Phe68 is the residue to know on this target. It is a large aromatic side chain on a helix, open enough for a binder to cover, and the starting design already leans on it from several directions. The target is a STAS domain-containing protein from the Cyanobacteriota/Melainabacteria group; STAS domains are best known from sulfate transporters and bacterial anti-sigma factor antagonists.

Target sequence: MNLCLTNLKKNISLLKPVKSGNRDINCLIAQIKLLISESLDKNIILDLTEINFLDCIKVSAIIGTYHFLDLNNKKIYIIVGNKEVKDSIKTLSFDNIEIIYSRNNIALESIA

The binder is a nanobody, a single antibody domain that reaches its target mostly through three loops, CDR1, CDR2 and CDR3. Residues are numbered straight along each chain, not by an antibody scheme.

Starting nanobody: QVQLVESGGGLVQAGGSLRLSCAASGYTDSIPIMGWFRQAPGKEREGVAAMFLSLGYTLYADSVKGRFTISRDKGKNTVYLQMDSLKPEDTATYYCAALARLPDGSTKTHWGQGTQVTVSS

The predicted pose of the binder on its target:
Amino acid sequence: MNLCLTNLKKNISLLKPVKSGNRDINCLIAQIKLLISESLDKNIILDLTEINFLDCIKVSAIIGTYHFLDLNNKKIYIIVGNKEVKDSIKTLSFDNIEIIYSRNNIALESIA
Amino acid sequence: QVQLVESGGGLVQAGGSLRLSCAASGYTDSIPIMGWFRQAPGKEREGVAAMFLSLGYTLYADSVKGRFTISRDKGKNTVYLQMDSLKPEDTATYYCAALARLPDGSTKTHWGQGTQVTVSS
Repeated sequence: MNLCLTNLKKNISLLKPVKSGNRDINCLIAQIKLLISESLDKNIILDLTEINFLDCIKVSAIIGTYHFLDLNNKKIYIIVGNKEVKDSIKTLSFDNIEIIYSRNNIALESIA
Repeated sequence: QVQLVESGGGLVQAGGSLRLSCAASGYTDSIPIMGWFRQAPGKEREGVAAMFLSLGYTLYADSVKGRFTISRDKGKNTVYLQMDSLKPEDTATYYCAALARLPDGSTKTHWGQGTQVTVSS
């Protein structure tokens, strides 16, 4: 399972996990946190559109709590492909986290 | 309008324990995250521990991991910080903080007044 940052534009990196499954979620979260912390880019797109409902909620909650402690100085855009996921986590939208509902890649093109 | 009231600070000898509490009150739609920050004299404020309340997910600063435990009361907007194996370097003013969603849809971080913790050697 290979998760990498992809430079999308200047100062913007993309993380798009493509695997789902309960046994991998803690490893996935640790990889996401590490890749975000190591990036020099100030804007990180976390694309969860291929991740199942419960995992999207868990990943978003954990990353949001991490940012609440100011342990990460980046702006995070969390893209979800399910409206019920967006509604479940919309309370995480504040200064450094933005939740975007998108059924396609149009939201990626509007960032920046 | 959200108000946070901390209590439980004090003077304790190194190796001792303290339990801080923070009660949130006021007019709010929801409080998704509550946590604790600290600031020692001459230093920047730093995050200590936080909880995503609906899932019970917790996060700790490395300097306190294994010694401090954040917990909550079910049915109340109250969180606790159990501080064990205290060290002189834990001496600081401890602040409760909450991320609260207000009825107008805005989300803001709210801060308590702080409670002093002093750990003597």

In the starting model, the nanobody's Ile33, Phe37, Ala50 and Leu99 all touch the target's Phe68. Around that center, binder Phe52 meets target Ala61 and Leu92, Tyr57 meets Ile62, Leu59 meets Thr65 and Tyr66, Pro32 meets Thr91, and Thr107 meets Phe94. It is a largely greasy surface with some polar and charged residues nearby.

The structures and the effects below are all computed, with a structure prediction model's view of the interface behind each verdict; nothing here has been measured. Each round tests a mutation on the template, the best design so far.

## Round 1: Thr107→Leu

Looked at Thr107→Leu today. Predicted call: reduces binding. The template stays as it is. Thr107 sits in the binder's CDR3, where it rests against the target's Phe94. With leucine there, the model finds no placement it trusts, so there are no new contacts to read. Leucine is greasier and bulkier than threonine, and the extra bulk may be hard to fit here.

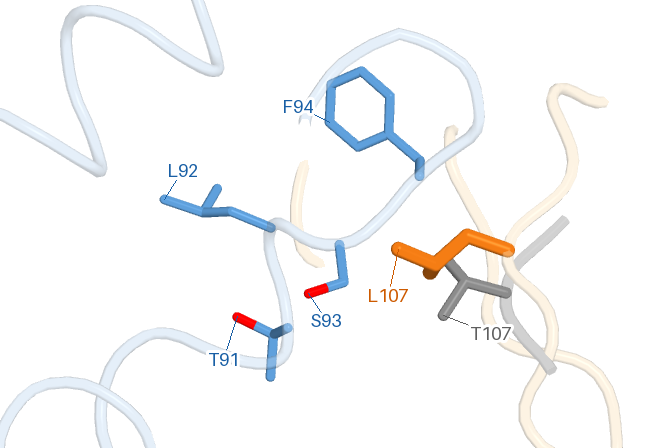
Close-up of Thr107→Leu, with the old side chain in gray, the new one in orange and target residues Thr91, Leu92, Ser93 and Phe94 in blue. Each close-up shows one of several predicted models, with close polar atoms joined by dashes; the description keeps to bonds found in a majority of the models.

## Round 2: Ser30→Gln

If the binder takes on Ser30→Gln, its engagement with the target will likely be preserved, no better and no worse. The template keeps its serine. Ser30, in CDR1, makes only marginal contact with the target's Thr91, and the longer glutamine finds no lasting partner either. Both side chains are polar and neither is doing much, which probably explains the flat result.

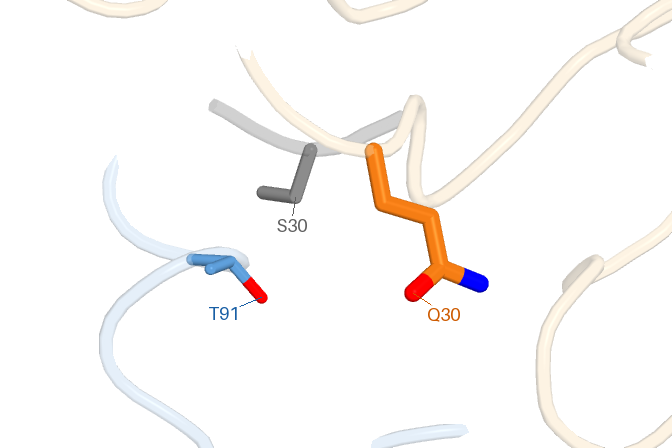
Close-up of Ser30→Gln beside the target's Thr91.

## Round 3: Tyr57→Lys

In silico, the Tyr57→Lys variant's affinity declines relative to the template, so the tyrosine stays. Tyr57 belongs to CDR2 and lays its ring against the target's Ile62. The lysine variant yields no reliable pose. A likely reason is that lysine swaps an aromatic ring for a charged, flexible chain, a weaker match for a greasy isoleucine.

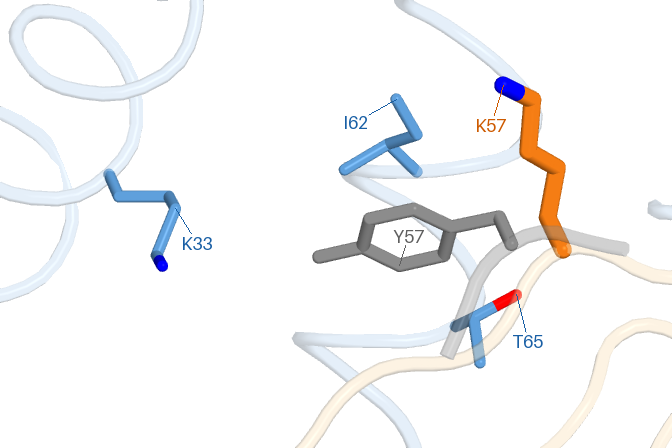
Close-up of Tyr57→Lys near target residues Lys33, Ile62 and Thr65.

## Round 4: Tyr57→Asn

Looked at Tyr57→Asn today. Predicted call: reduces binding. The template is unchanged. The same CDR2 tyrosine, and the same contact with the target's Ile62, is at stake. Asparagine is uncharged, but it is small and polar, and again the model can't place the variant with confidence. Since lysine and asparagine share little beyond lacking the ring, the ring itself may be what counts.

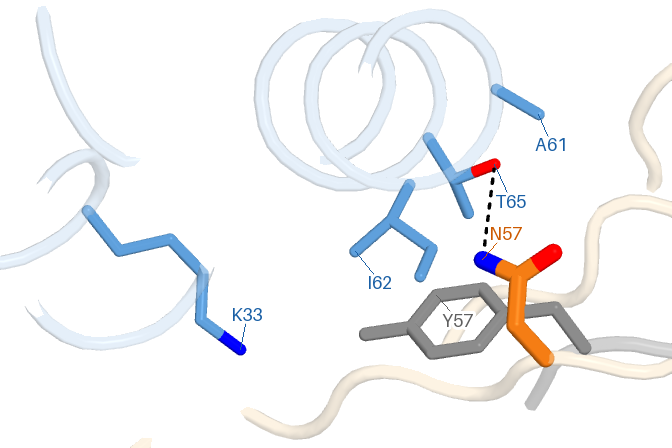
Close-up of Tyr57→Asn near target residues Lys33, Ala61, Ile62 and Thr65.

## Round 5: Phe52→Ile

If the binder takes on Phe52→Ile, its engagement with the target will likely be impaired. Phenylalanine stays in the template. Phe52, in CDR2, covers the target's Ala61 and Leu92. Isoleucine is just as water-shy but smaller and not aromatic, and the prediction offers no dependable pose for it. The lost size is a plausible cause: a shorter side chain may not span both neighbors.

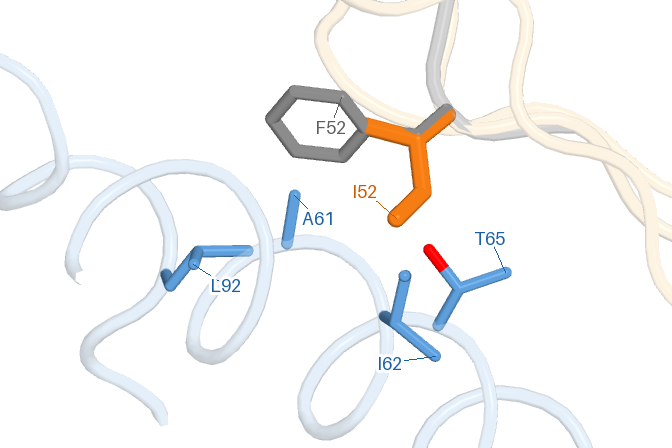
Close-up of Phe52→Ile, the variant laid onto the earlier design's pose, with target residues Ala61, Ile62, Thr65 and Leu92.

## Round 6: Leu59→Ile

In silico, the Leu59→Ile variant's affinity improves over the template, and the mutation is carried forward. Leu59 is a CDR2 residue resting on the target's Thr65 and Tyr66. Isoleucine keeps both contacts and adds Leu69. Nearby, the binder's Tyr57 also picks up the target's Lys58 and Ala61. The two side chains are equally greasy, so the gain probably comes from isoleucine's different shape.

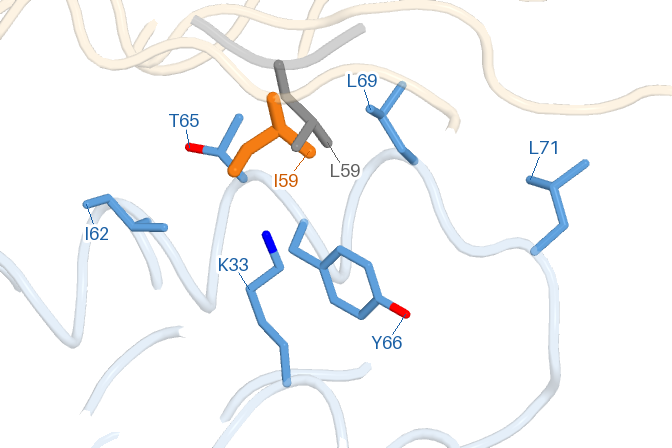
Close-up of Leu59→Ile among target residues Lys33, Ile62, Thr65, Tyr66, Leu69 and Leu71.

## Round 7: Ile33→Trp

Looked at Ile33→Trp today. Predicted call: reduces binding, and by a large margin. The template keeps isoleucine. Ile33 sits in CDR1 and touches the target's Thr65 and Phe68, close to the center of the site. Tryptophan is much larger, and the model can't settle on a credible pose. The likeliest reading is that this template has no ready space for so big a side chain.

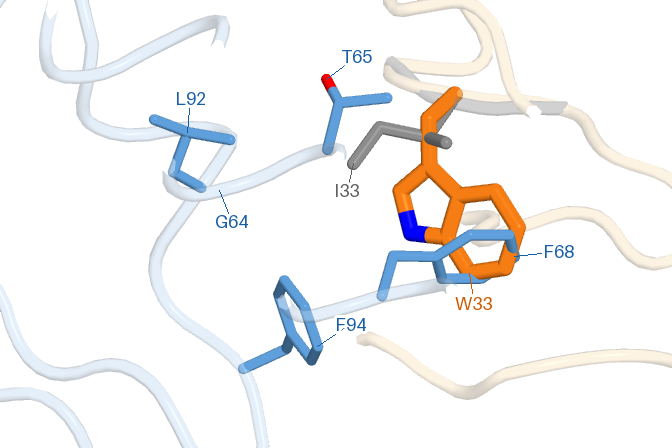
Close-up of Ile33→Trp, the variant laid onto the earlier design's pose, with target residues Gly64, Thr65, Phe68, Leu92 and Phe94.

## Round 8: Thr107→Ile

If the binder takes on Thr107→Ile, its engagement with the target will likely be preserved. With nothing gained, the template keeps threonine. At this CDR3 position, threonine touches the target's Phe94, while isoleucine touches Thr91 instead. One modest contact is traded for another, which fits the level outcome. Isoleucine is also close to threonine in shape, perhaps why it is tolerated where leucine was not.

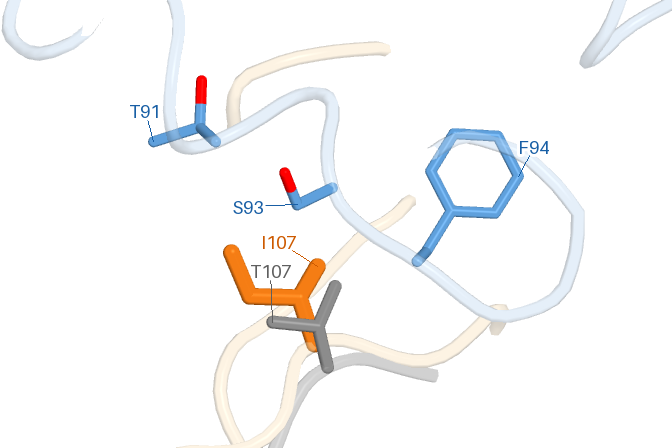
Close-up of Thr107→Ile near target residues Thr91, Ser93 and Phe94.

## Round 9: Thr109→Arg

In silico, the Thr109→Arg variant's affinity improves over the template, and arginine is carried forward. Thr109, in CDR3, touches only the target's Phe68. Arginine keeps that contact, adds Phe94, hydrogen-bonds to the backbone of Phe68 and forms salt bridges with Asp70 and Asp95. Opposite charges are the natural explanation. The gain comes despite costs elsewhere: the binder's Pro32 loses Thr91, and its Arg101 now lies near the target's Lys90, a like charge.

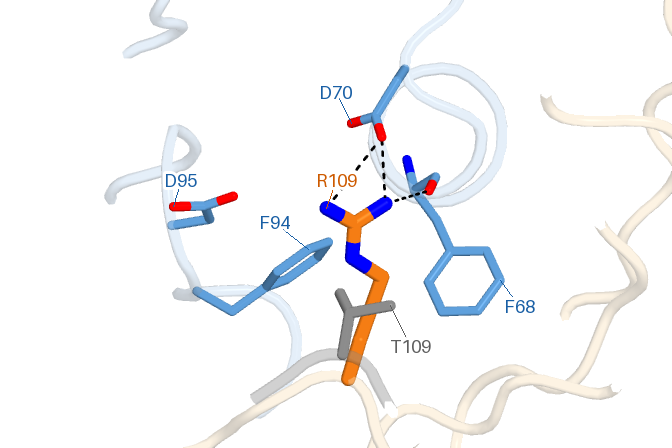
Close-up of Thr109→Arg with target residues Phe68, Asp70, Phe94 and Asp95.

## Round 10: Ile59→Tyr

Looked at Ile59→Tyr today. Predicted call: does nothing to binding. Isoleucine stays in the template. In CDR2, tyrosine keeps the target's Thr65, Tyr66 and Leu69 and adds Lys33, both by contact and through a hydrogen bond. Against that, the binder's Ile33 loses Thr65 and its Arg109 loses the salt bridge with Asp70. Gains and losses may simply cancel.

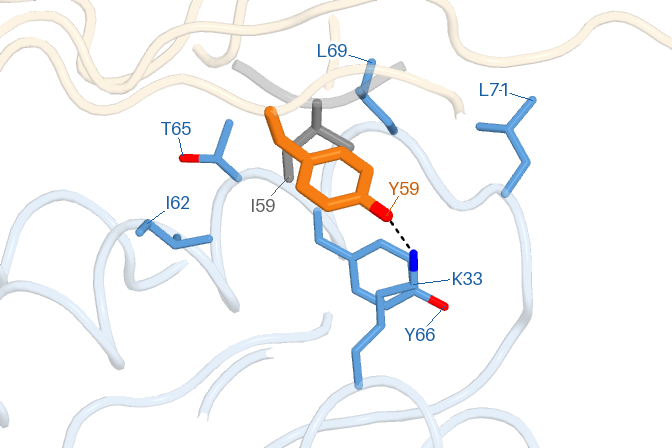
Close-up of Ile59→Tyr among target residues Lys33, Ile62, Thr65, Tyr66, Leu69 and Leu71.

## Round 11: Ala50→Thr

If the binder takes on Ala50→Thr, its engagement with the target will likely be badly impaired. Alanine stays. Ala50, in CDR2, lies against the target's Phe68 and Leu69. Threonine is only a little larger, but it is also polar, and no trustworthy pose emerges. This spot seems to be tightly filled, with little room for added atoms beside two greasy side chains.

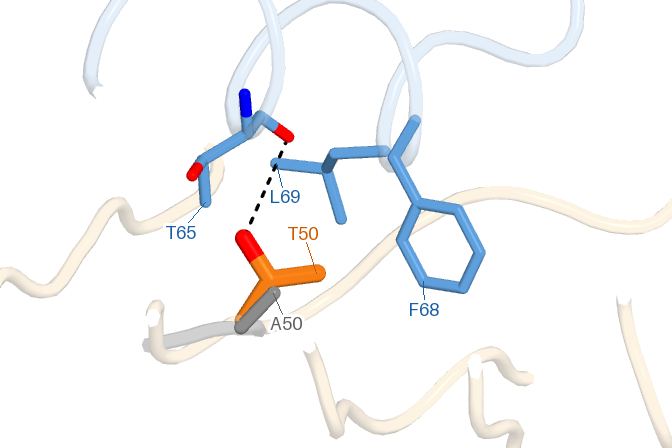
Close-up of Ala50→Thr against target residues Thr65, Phe68 and Leu69.

## Round 12: Arg109→Leu

In silico, the Arg109→Leu variant's affinity declines relative to the template, so arginine remains. Leucine still touches the target's Phe68, but the hydrogen bond to that residue's backbone, the contact with Phe94 and the salt bridges to Asp70 and Asp95 all go. A few contacts return elsewhere, including binder Pro32 with Thr91, without making up the difference. Grease alone apparently can't replace a positive charge beside two aspartates.

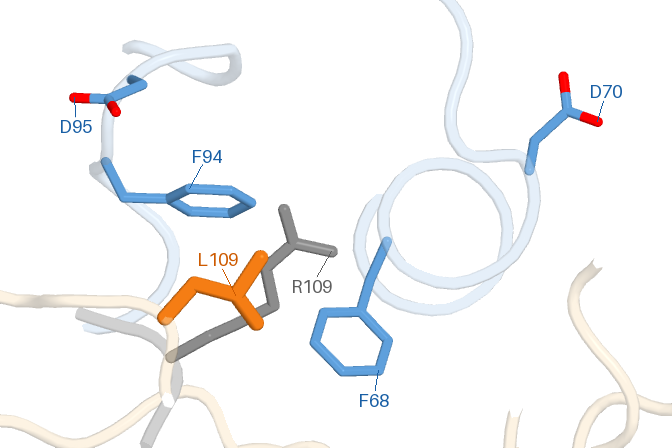
Close-up of Arg109→Leu with target residues Phe68, Asp70, Phe94 and Asp95.

## Round 13: Ile33→Trp

Looked at Ile33→Trp today, on a template that now carries Arg109. Predicted call: enhances binding. Tryptophan is carried forward. Ile33 touches the target's Thr65, Phe68 and Leu92; tryptophan keeps all three, adds Gly64 and gains a hydrogen bond to Thr65. Its large, aromatic surface suits this greasy center. Arg109 is the only difference from the template of Round 7, so the benefit appears to depend on context, though the contacts don't show how.

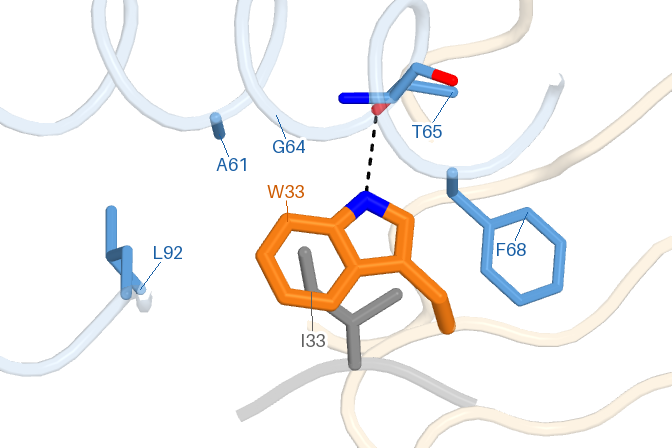
Close-up of Ile33→Trp with target residues Ala61, Gly64, Thr65, Phe68 and Leu92.

## Round 14: Pro32→Leu

If the binder takes on Pro32→Leu, its engagement with the target will likely be preserved. Proline stays in the template. This CDR1 residue has no lasting contact with the target in the current model, and leucine finds none either. The variant does lose the contact between binder Ala97 and target Phe68, and the salt bridge from Arg109 to Asp70. Why those losses cost nothing overall isn't clear from the contacts.

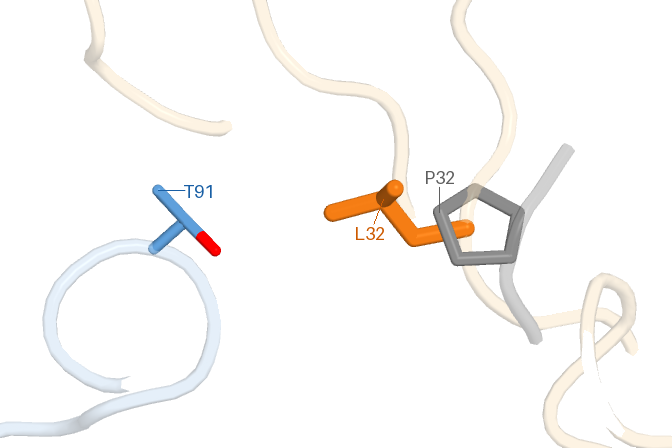
Close-up of Pro32→Leu near the target's Thr91.

## Round 15: Ala97→Tyr

In silico, the Ala97→Tyr variant's affinity declines sharply relative to the template, which keeps alanine. Ala97 is a CDR3 residue set against the target's Phe68. Tyrosine could in principle stack on another ring, but the model gives no pose worth trusting. Size is the probable obstacle: a bulky side chain replaces a tiny one in an already crowded area.

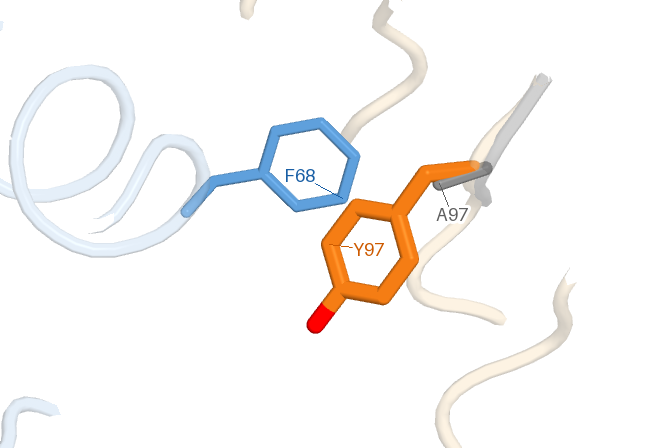
Close-up of Ala97→Tyr, the variant laid onto the earlier design's pose, with the target's Phe68.

## Round 16: Ile59→Thr

Looked at Ile59→Thr today. Predicted call: reduces binding, and heavily. Isoleucine stays. Threonine still reaches the target's Thr65, Tyr66 and Leu69 but loses Lys33. Elsewhere, binder Leu55 loses Lys58 and Ala97 loses Phe68. Threonine is branched like isoleucine but smaller and more polar, so lost greasy surface is a reasonable suspect, though the few missing contacts hardly account for so large a drop.

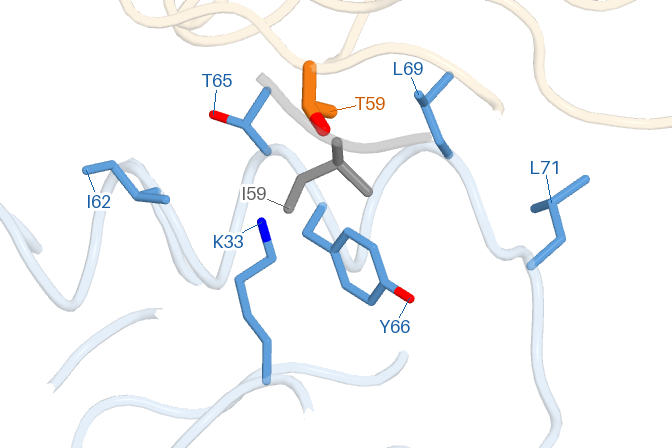
Close-up of Ile59→Thr among target residues Lys33, Ile62, Thr65, Tyr66, Leu69 and Leu71.

## Round 17: Ile59→Phe

If the binder takes on Ile59→Phe, its engagement with the target will likely be severely impaired. The template keeps isoleucine, with its contacts to the target's Lys33, Thr65, Tyr66 and Leu69. Phenylalanine gets no convincing pose. It is greasy but bulky, and unlike tyrosine it has no hydroxyl to offer a polar neighbor such as Lys33. That may matter, although tyrosine was tested before Trp33 arrived.

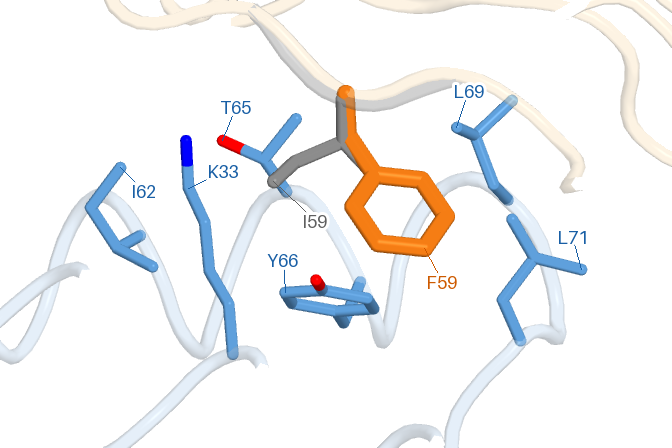
Close-up of Ile59→Phe, the variant laid onto the earlier design's pose, with target residues Lys33, Ile62, Thr65, Tyr66, Leu69 and Leu71.

## Where the design ends up

The best design is the one from Round 13, carrying Leu59→Ile, Thr109→Arg and Ile33→Trp. It is predicted to bind far better than the starting nanobody, with moderate confidence in the modelled interface.

Final nanobody: QVQLVESGGGLVQAGGSLRLSCAASGYTDSIPWMGWFRQAPGKEREGVAAMFLSLGYTIYADSVKGRFTISRDKGKNTVYLQMDSLKPEDTATYYCAALARLPDGSTKRHWGQGTQVTVSS

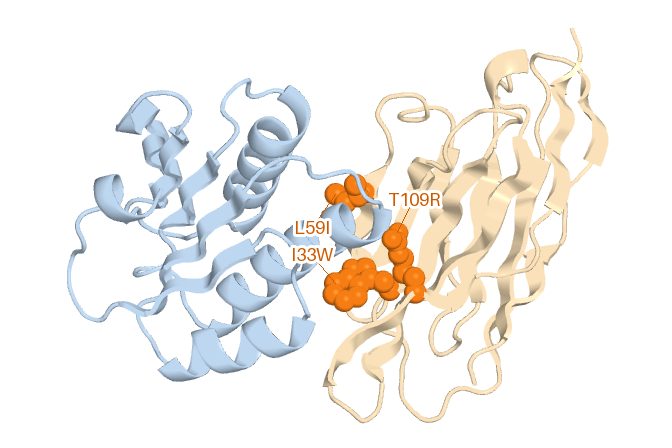
The whole final complex, with the target in pale blue, the binder in pale orange and the side chains that differ from the start as orange spheres.

## What this target wants from a binder

The predictions favor a binder that closes around the target's Phe68 with a mix of large and very small side chains. At position 33, a tryptophan covers Phe68 and its neighbors Gly64, Thr65 and Leu92, but it is favored only once Arg109 is present. Positions 50 and 97 call for alanine: the one larger replacement tried at each was predicted to be very costly. Phe37 and Leu99 also touch Phe68 in the final model, but neither was varied.

On the CDR2 side, the predictions favor aromatic rings at 52 and 57. Phe52 covers Ala61, and Tyr57 reaches Ile29, Lys58 and Ile62; the non-aromatic replacements tried all scored as weaker. Position 59 favors isoleucine, which beat leucine. Tyrosine matched it in an earlier template, while threonine and phenylalanine fell far behind in the final one.

Position 109 wants a positive charge. Arginine is favored over both threonine and leucine there, and in the final model it pairs with Asp70 and hydrogen-bonds to the backbone of Phe68.

Positions 30 and 32 look indifferent to the single change tried at each, so they are unlikely places to find gains. Position 107 accepts threonine or isoleucine but not leucine. The things to avoid, then, are extra bulk at the alanines, loss of the CDR2 rings and loss of the charge at 109. The broader lesson is that a mutation's value can depend on its template: the same tryptophan was predicted to be harmful in one and helpful in another.